A cysteine lies on one helix of this bacterial PTS EIIA type-2 domain-containing protein, amid leucines and a valine, close to a loop that mixes polar and greasy side chains. Here a nanobody is fitted to that surface one mutant at a time, each made from and compared with the best design so far, the parent. All structures and binding effects are computed estimates that experiments have yet to test.

The target sequence: MNARLSTLLAPELVTLYLRATTHEAALREAAEPLRTHPDVGGFEPFFEQVIERERLDSTYLGNSVALPHARTAHVKRVVLAVGRSAEGLHFENCEEPVHLLFVLGTPPSSPGDYLRVVSTLCKILASAENRAALLMAASAEAFIAAIAKAEEMLFPAGKN

The starting nanobody: DVQLQESGGGLVQAGGSLRLSCAASGSNLSTLPVGWWRQAPGKEREFVARIFLEIFPVLADSVKGRFTISIDSAENTLALQMNRLKPEDTAVYYCFAVDDEKYWGQGTQVTVSS

Co-folded model of the target and the binder:
């Protein structure tokens, strides 16, 4: 898949100040902008599958970041929404607080899309400098710009 | 379809070390969240460690600093290096992988004598 992560996001898909304090409520709050996303055919069944996947095993990636996701027929193309918590969230089997939630939906017909998106996210988020920029972003636009800059540094030839 | 097989368990004195291994067939461990859970007699199964893409290890607080998790992608095996073992680490250790379903190994016994 050739789409940049930054093109999967728009300001309305980025929630910088999650208010929820419980795991499932925070997941719903972070995912909520996808309810009206044109590629999400059924938000409630999509979200139910995200919760079911999280219950199989936590999607915590380390470094205060989690990747709640579902591979589901309820999305037509890859969709991504982001939630940020200043105070941090406590996930099951995760003693460190989670500050960044990347909620990902992928269609079943495109298994390579999941691996490409997750691999790119992991490479960006492995850098403490990139994580700090995302945590300090003052607006959704600044958050998306930080993602785009980090992604550009991964692929400097400009080829996707 | 997916098979996971643990090895390396055994009896060890407190303070000792063991290395558990989990061999996989039917799936590439480098593309899935994979890890270890353990269950002591009469207790609920508890999380020990997980790793994704060889670069995001997560360990339970009770084992941080003592256990290390890693994947050998060439051999398609998952390892758990357990150092400074305590009697509280006595349990059956299960290899675990997640895709659309949970996949578990049969478990390997680790017994730490005081």
């Amino acid at each position: 898949m050739n789409a940049r992560l930054s093109t999967l996001l728009a300001p309305e898909l980025v929630t910088l100040y999650l208010r929820a304090t419980t795991h499932e409520a925070a997941l719903r709050e972070a995912a909520e902008p996808l309810r009206t996303h044109p590629d999400v055919g059924g938000f409630e069944p999509f979200f139910e599958q995200v919760i079911e996947r999280e219950r199989l095993d936590s999607t915590y990636l380390g470094n205060s970041v989690a990747l709640p996701h579902a591979r589901t027929a309820h999305v037509k193309r890859v969709v991504l929404a982001v939630g940020r918590s200043a105070e941090g969230l406590h996930f099951e089997n995760c003693e460190e607080p989670v500050h960044l939630l990347f909620v990902l939906g992928t269609p079943p017909s495109s298994p390579g899309d999941y691996l490409r998106v997750v691999s790119t996210l992991c490479k960006i988020l492995a850098s403490a400098e990139n994580r700090a920029a995302l945590l300090m972003a003052a607006s959704a636009e600044a958050f998306i710009a930080a993602i785009a800059k980090a992604e550009e540094m991964l692929f400097p030839a400009g080829k996707n | 379809d997916v098979q996971l097989q643990e090895s390396g368990g055994g009896l060890v004195q407190a303070g000792g070390s063991l290395r558990l291994s989990c061999a996989a067939s039917g799936s590439n461990l480098s593309t899935l969240p994979v890890g270890w859970w353990r269950q002591a007699p009469g207790k609920e199964r508890e999380f020990v460690a997980r790793i994704f893409l060889e670069i995001f290890p997560v360990l339970a607080d009770s084992v941080k600093g003592r256990f290390t998790i890693s994947i050998d992608s060439a051999e398609n095996t998952l390892a758990l290096q357990m150092n400074r073992l305590k009697p509280e680490d006595t349990a059956v250790y299960y290899c675990f992988a997640v895709d659309d379903e949970k996949y578990w190994g049969q478990g390997t016994q680790v017994t730490v004598s005081s």

Residues are numbered sequentially along each chain, with no antibody numbering scheme. At the outset, the nanobody's CDR2 covers the target's Leu61, Val118 and Cys122, its CDR3 reaches the target's Arg53, Leu56, Asp57 and Arg71, and its CDR1 rests on the target's Leu115.

The first mutant is Pro33Phe, in CDR1, where the proline only grazes the target's Arg53. Predicted affinity is much higher. The phenylalanine packs against the target's Thr59, Leu61 and His69, and the nanobody's Arg50 gains a hydrogen bond to the backbone of target Ser58. The ring probably fills space that proline could not reach. This mutant becomes the parent.

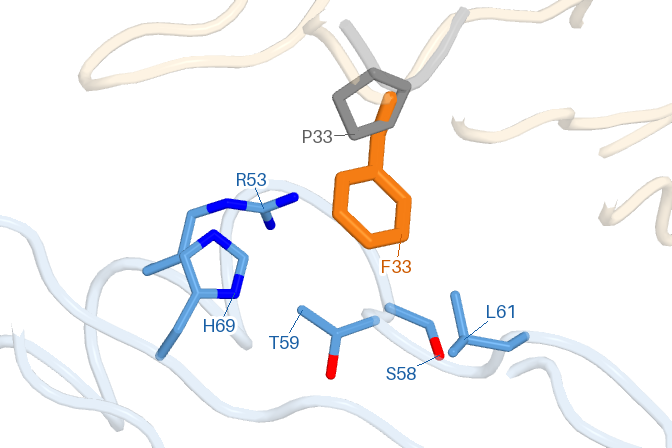
Pro33Phe near target Thr59, Leu61 and His69, with the old side chain in gray, the new one in orange and target residues in blue. Throughout, dashed lines are the polar contacts of just the one model drawn; some don't hold up in repeat predictions, and the text doesn't count them.

Arg50Ala shortens a CDR2 residue that forms a salt bridge with the target's Asp57 and hydrogen bonds to the backbone of its Ser58 and Tyr60. The change is predicted to be strongly deleterious, and no reliable binding pose emerges. A methyl group can supply neither the charge nor the hydrogen bonds, which likely helped position the nanobody on this loop.

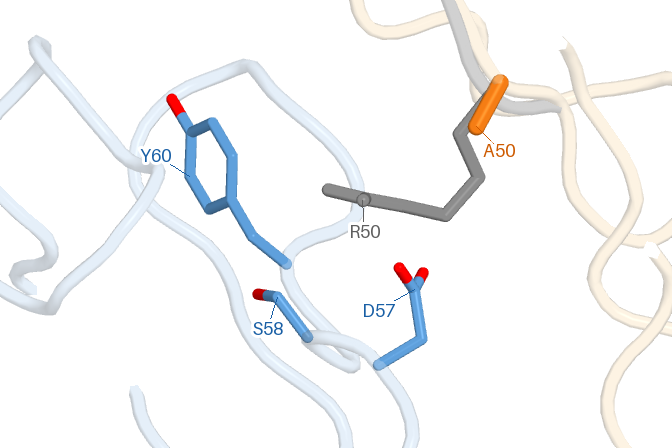
Arg50Ala, laid onto the parent's pose, with target Asp57, Ser58 and Tyr60.

Phe52Ala removes a CDR2 ring that lies against the target's Leu61, Val118 and Cys122. Predicted affinity is lower. Alanine just brushes target Leu61, and the nanobody's neighboring Leu53 loses contact with Cys122, suggesting that this hydrophobic patch needs bulk to cover it.

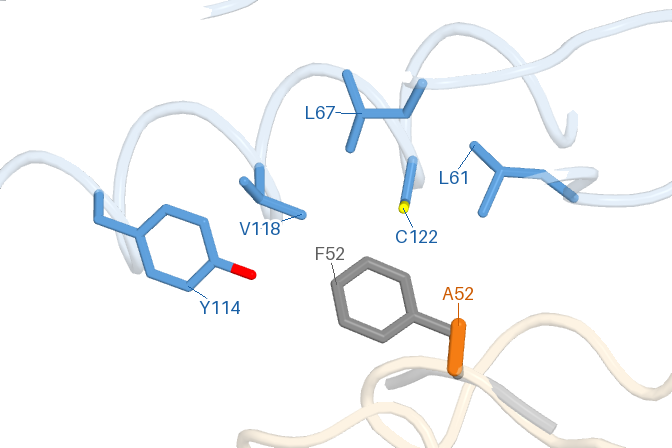
Phe52Ala beside target Leu61, Val118 and Cys122.

Asn28Ile/Phe56Leu/Asp99Glu spans all three CDRs. Asn28 has no stable contact, Phe56 packs on the target's Leu61, Cys122, Leu125 and Ala126, and Asp99 skims the target's Arg53 and Leu56. The combination is predicted to be deleterious. Ile28 and Glu99 find little or nothing to touch, while the new leucine keeps Leu61 and Cys122 but misses Leu125 and Ala126. The shorter reach may matter, though it cannot be separated from the other changes.

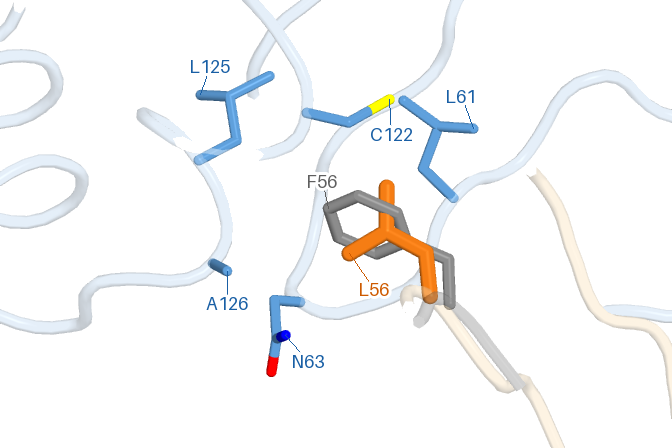
Phe56Leu with target Leu61, Cys122, Leu125 and Ala126.

In Leu53Arg/Phe56Leu/Phe96Met, the same Phe56 substitution joins changes to Leu53, which sits on the target's Val118 and Cys122, and to CDR3's Phe96, which sits on target Asp57. Predicted affinity is far lower. Met96 still meets Asp57, but the nanobody's new Arg53 and Leu56 make only glancing contacts, and neither packs on Cys122. A charged side chain on a greasy patch is a plausible cause.

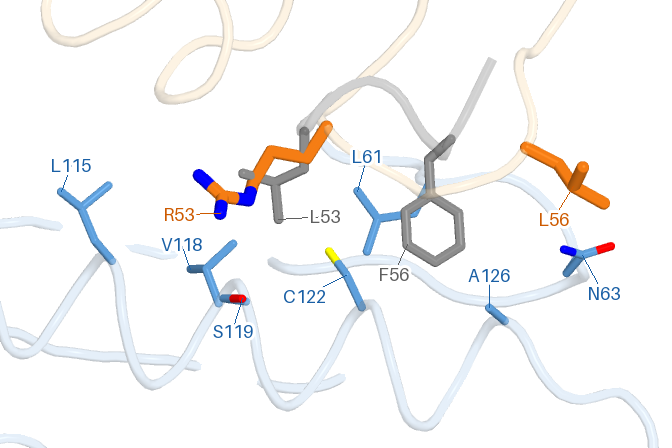
Phe56Leu and Leu53Arg near target Leu61, Val118 and Cys122.

Phe56His/Lys102Leu alters both sides of the interface. Phe56 covers the patch around target Cys122, while Lys102 in CDR3 pairs with the target's Asp57, packs on its Leu56 and hydrogen bonds to that leucine's backbone. This pair is predicted to be strongly deleterious, leaving no dependable pose. Histidine is a polar substitute on a nonpolar surface, and leucine lacks lysine's amino group, so either could contribute.

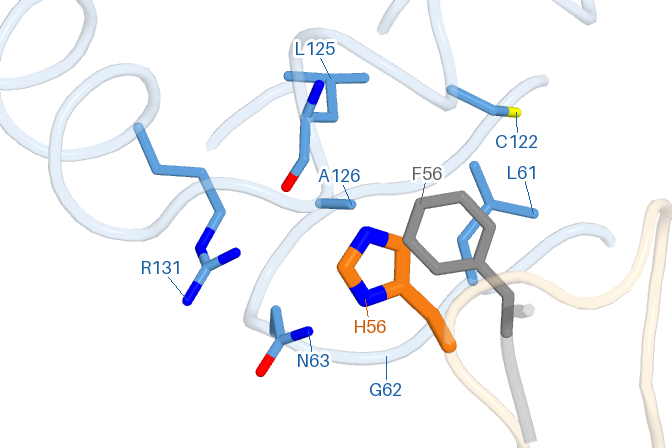
Phe56His, laid onto the parent's pose, with target Leu61, Cys122, Leu125 and Ala126.

Phe52Val/Phe56Leu/Lys102Leu replaces both CDR2 rings around the target's Leu61 and Cys122, along with the lysine paired with its Asp57. Again, predicted affinity is much lower. Val52 holds only target Leu61, the nanobody's Leu56 falls short of Leu125 and Ala126, and Leu102 keeps its packing but makes no polar bonds. The nanobody's Leu53 also slips from Cys122 to Ser119. The losses probably add up.

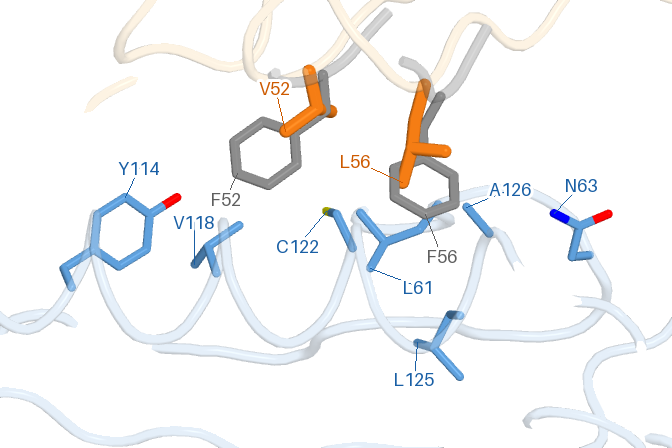
Phe56Leu and Phe52Val with target Leu61, Val118, Cys122 and Leu125.

Next comes Phe33Val/Asp100Leu. Phe33 lies on the target's Thr59, Leu61 and His69, and Asp100 in CDR3 forms a salt bridge with its Arg71. The predicted effect is strongly deleterious. Val33 merely grazes the target's Arg53 and Asp57, and the nanobody's Phe52 and Leu53 both leave Cys122. Leu100 packs on Arg71 while the nanobody's Asp99 takes over the salt bridge, so the missing ring is the likelier explanation.

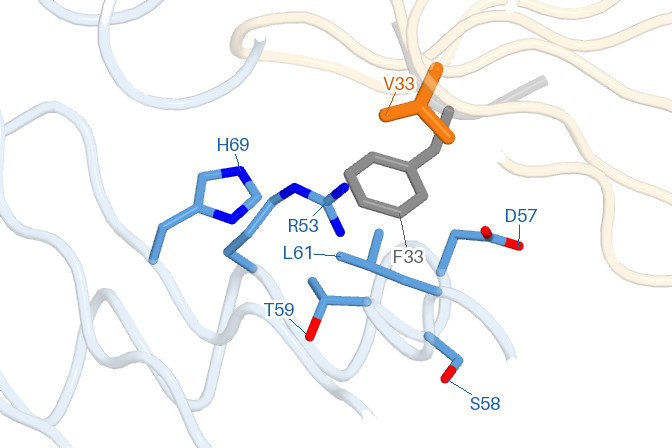
Phe33Val with target Arg53, Asp57, Thr59, Leu61 and His69.

Leu53Met/Phe56Leu/Pro57Thr stays within CDR2. Leu53 touches the target's Val118 and Cys122, Phe56 extends from its Leu61 to Ala126, and Pro57 barely meets that Leu61. Predicted affinity is higher, making this the new parent. Met53 adds target Ser119 to the leucine's contacts, the nanobody's Leu56 packs on Leu61, Cys122 and Ala126, and Thr57 remains peripheral. Flexible methionine may fit the helix better, or losing proline may relax the loop. Since Phe56Leu also appeared in mutants that fared worse, its effect must be read alongside its partners.

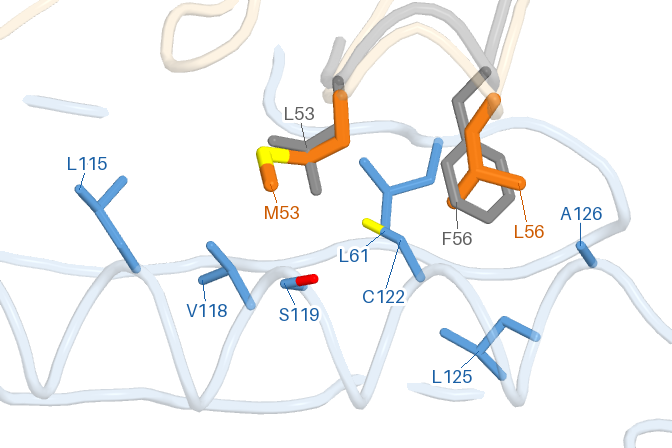
Phe56Leu and Leu53Met with target Leu61, Val118, Ser119, Cys122 and Ala126.

Lys102Pro tests, on its own, the lysine that bonds to the target's Asp57 and the backbone of its Leu56. It is predicted to be deleterious. Proline still packs on target Leu56, but both polar links disappear, and the nanobody's Val98 loses Asp57. Those links probably helped, although proline may also distort CDR3.

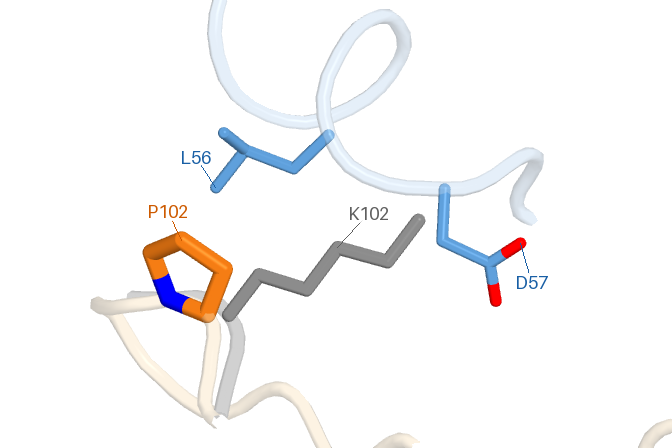
Lys102Pro beside target Leu56 and Asp57.

Phe33Tyr/Arg50Lys makes two conservative changes, to the ring on the target's Thr59, Leu61 and His69 and to the arginine paired with its Asp57. Predicted affinity is lower. Tyr33 keeps the packing, extends it to target Arg53 and hydrogen bonds to the backbone of Thr59, while Lys50 keeps the salt bridge and bonds to the target loop's backbone. The nanobody's Phe52 loses target Leu67, but otherwise the contacts do little to explain the result.

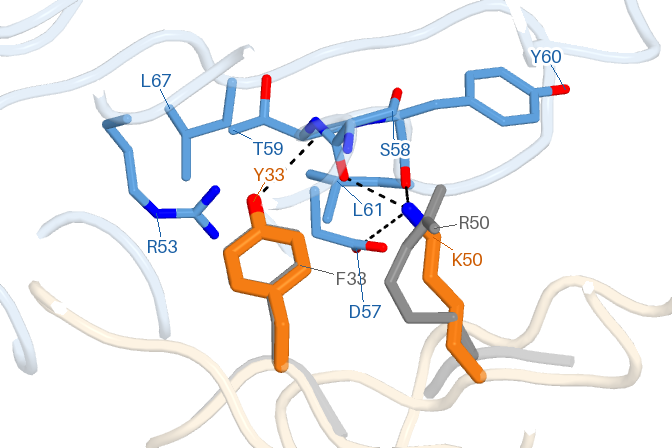
Phe33Tyr and Arg50Lys with target Asp57, Ser58, Thr59, Tyr60 and Leu61.

Arg50Asp/Asp99Asn reverses the charge facing the target's Asp57 and neutralizes a residue that only skims its Arg53 and Leu56. The mutant is predicted to be strongly deleterious and has no convincing pose. Repulsion between the nanobody's Asp50 and the target's Asp57 is the natural suspect, on top of the lost arginine.

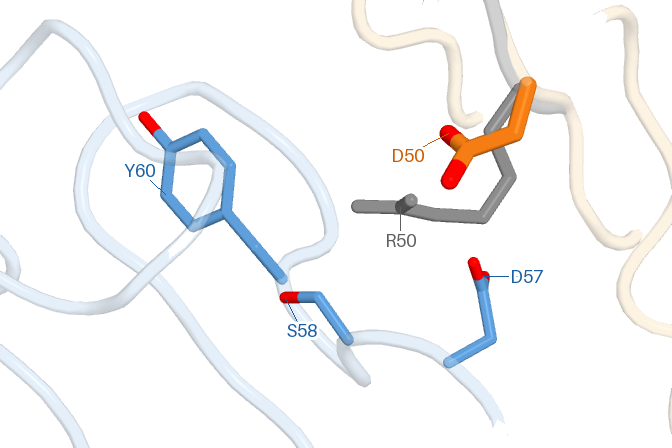
Arg50Asp, laid onto the parent's pose, with target Asp57, Ser58 and Tyr60.

Thr31Gly/Arg50Thr/Asp100Glu changes the CDR1 threonine on target Leu115 and the salt bridge partners of target Asp57 and Arg71. Predicted affinity is lower. Thr50 makes no lasting contact, Glu100 preserves the bridge to Arg71, and the backbone of Gly31 hydrogen bonds to the target's Tyr114. Losing the arginine probably costs the most. The decline is milder than with alanine or aspartate there, perhaps because the other changes compensate.

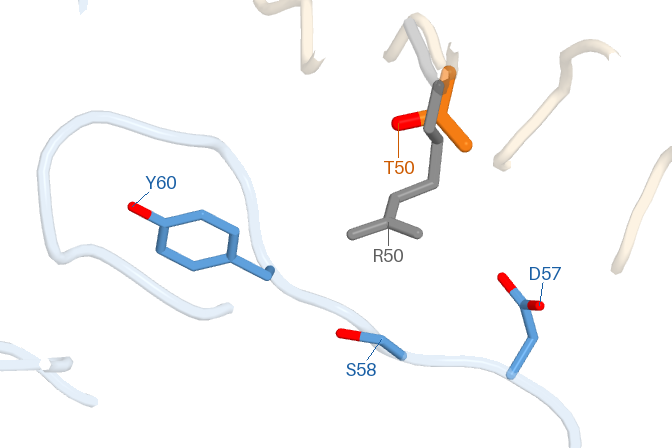
Arg50Thr with target Asp57, Ser58 and Tyr60.

Leu56Met/Phe96Leu modifies the nanobody leucine resting on the target's Leu61, Cys122 and Ala126, and the ring against its Asp57. The pair is predicted to be beneficial and becomes the parent. Met56 keeps those contacts and recovers target Leu125, while Leu96 barely reaches Asp57 and the nanobody's Lys102 loses its salt bridge there. Methionine's length may suit the patch, or a smaller residue at 96 may ease crowding near the acid. Neither change is tested alone.

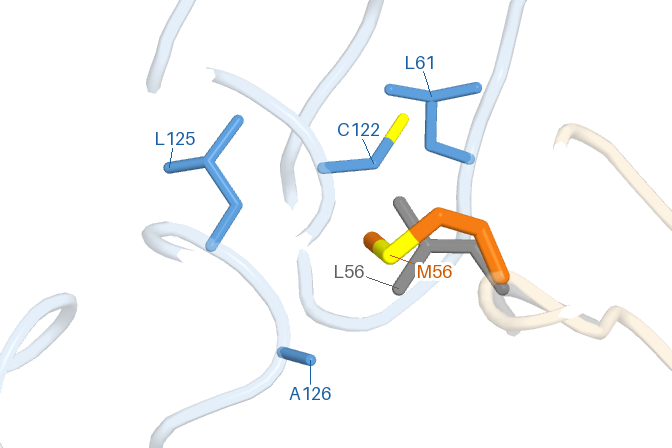
Leu56Met with target Leu61, Cys122, Leu125 and Ala126.

Phe33Arg/Asp99Leu/Asp100Glu swaps the ring on the target's Thr59, Leu61 and His69, a residue whose backbone now bonds to target Arg53, and the partner of target Arg71. Predicted affinity is far lower. Arg33 bonds to the target loop's backbone and pairs with Asp57, but it gives up Leu61 and His69 and sits near the like-charged target Arg53. The nanobody's Arg50 loses its own bridge to Asp57, Leu99 makes only faint contact, and Glu100 keeps Arg71. The new polar bonds seem a poor trade for what they displace.

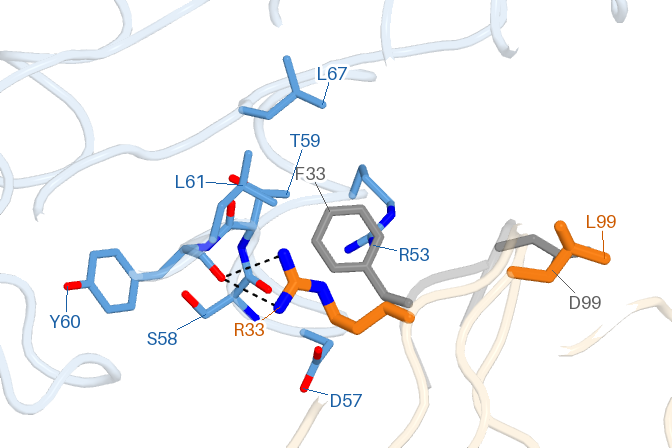
Phe33Arg and Asp99Leu with target Arg53, Asp57, Thr59 and Leu61.

Asp100Ser removes just the charge paired with the target's Arg71. It is predicted to be neutral, and the parent stays. Serine only brushes target Leu56, so the bridge apparently adds little, perhaps because water competes for both charges.

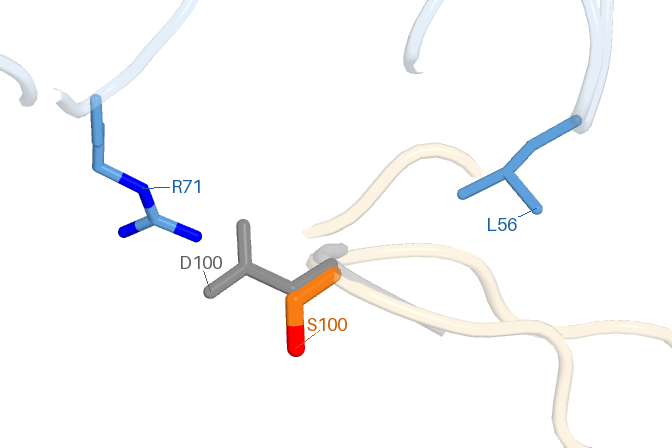
Asp100Ser with target Leu56 and Arg71.

The best design overall carries Pro33Phe/Leu53Met/Phe56Met/Pro57Thr/Phe96Leu. It has a confidently modelled interface and much higher predicted affinity than the starting nanobody.

Its sequence: DVQLQESGGGLVQAGGSLRLSCAASGSNLSTLFVGWWRQAPGKEREFVARIFMEIMTVLADSVKGRFTISIDSAENTLALQMNRLKPEDTAVYYCLAVDDEKYWGQGTQVTVSS

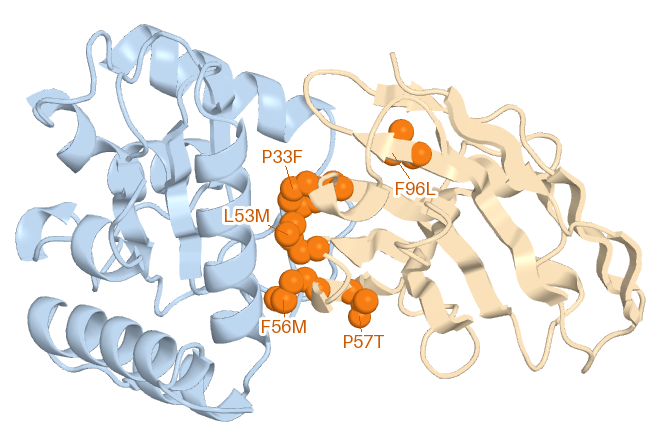
The final complex, with the target in pale blue, the nanobody in pale orange and side chains that differ from the start as orange spheres.

For this target, the predictions favor broad hydrophobic coverage beside a well-placed positive charge. The clearest gain is phenylalanine at nanobody position 33, against the target's Thr59, Leu61 and His69. Around target Cys122, they favor phenylalanine at nanobody position 52 and long nonpolar side chains at 53 and 56, where methionines span the helix from Val118 to Ala126, although both methionines arrived with other changes. Arginine at nanobody position 50 is the preferred partner for target Asp57, and lysine at 102 is worth keeping near the backbone of target Leu56. The nanobody's acid at 100 appears optional.

The same predictions argue against small side chains at nanobody positions 33 and 52, charged or polar ones on the hydrophobic patch, proline at 102, and a short or acidic residue at 50. Extra hydrogen bonds are no guarantee of higher predicted affinity, especially when they come at the expense of packing on the target's Leu61.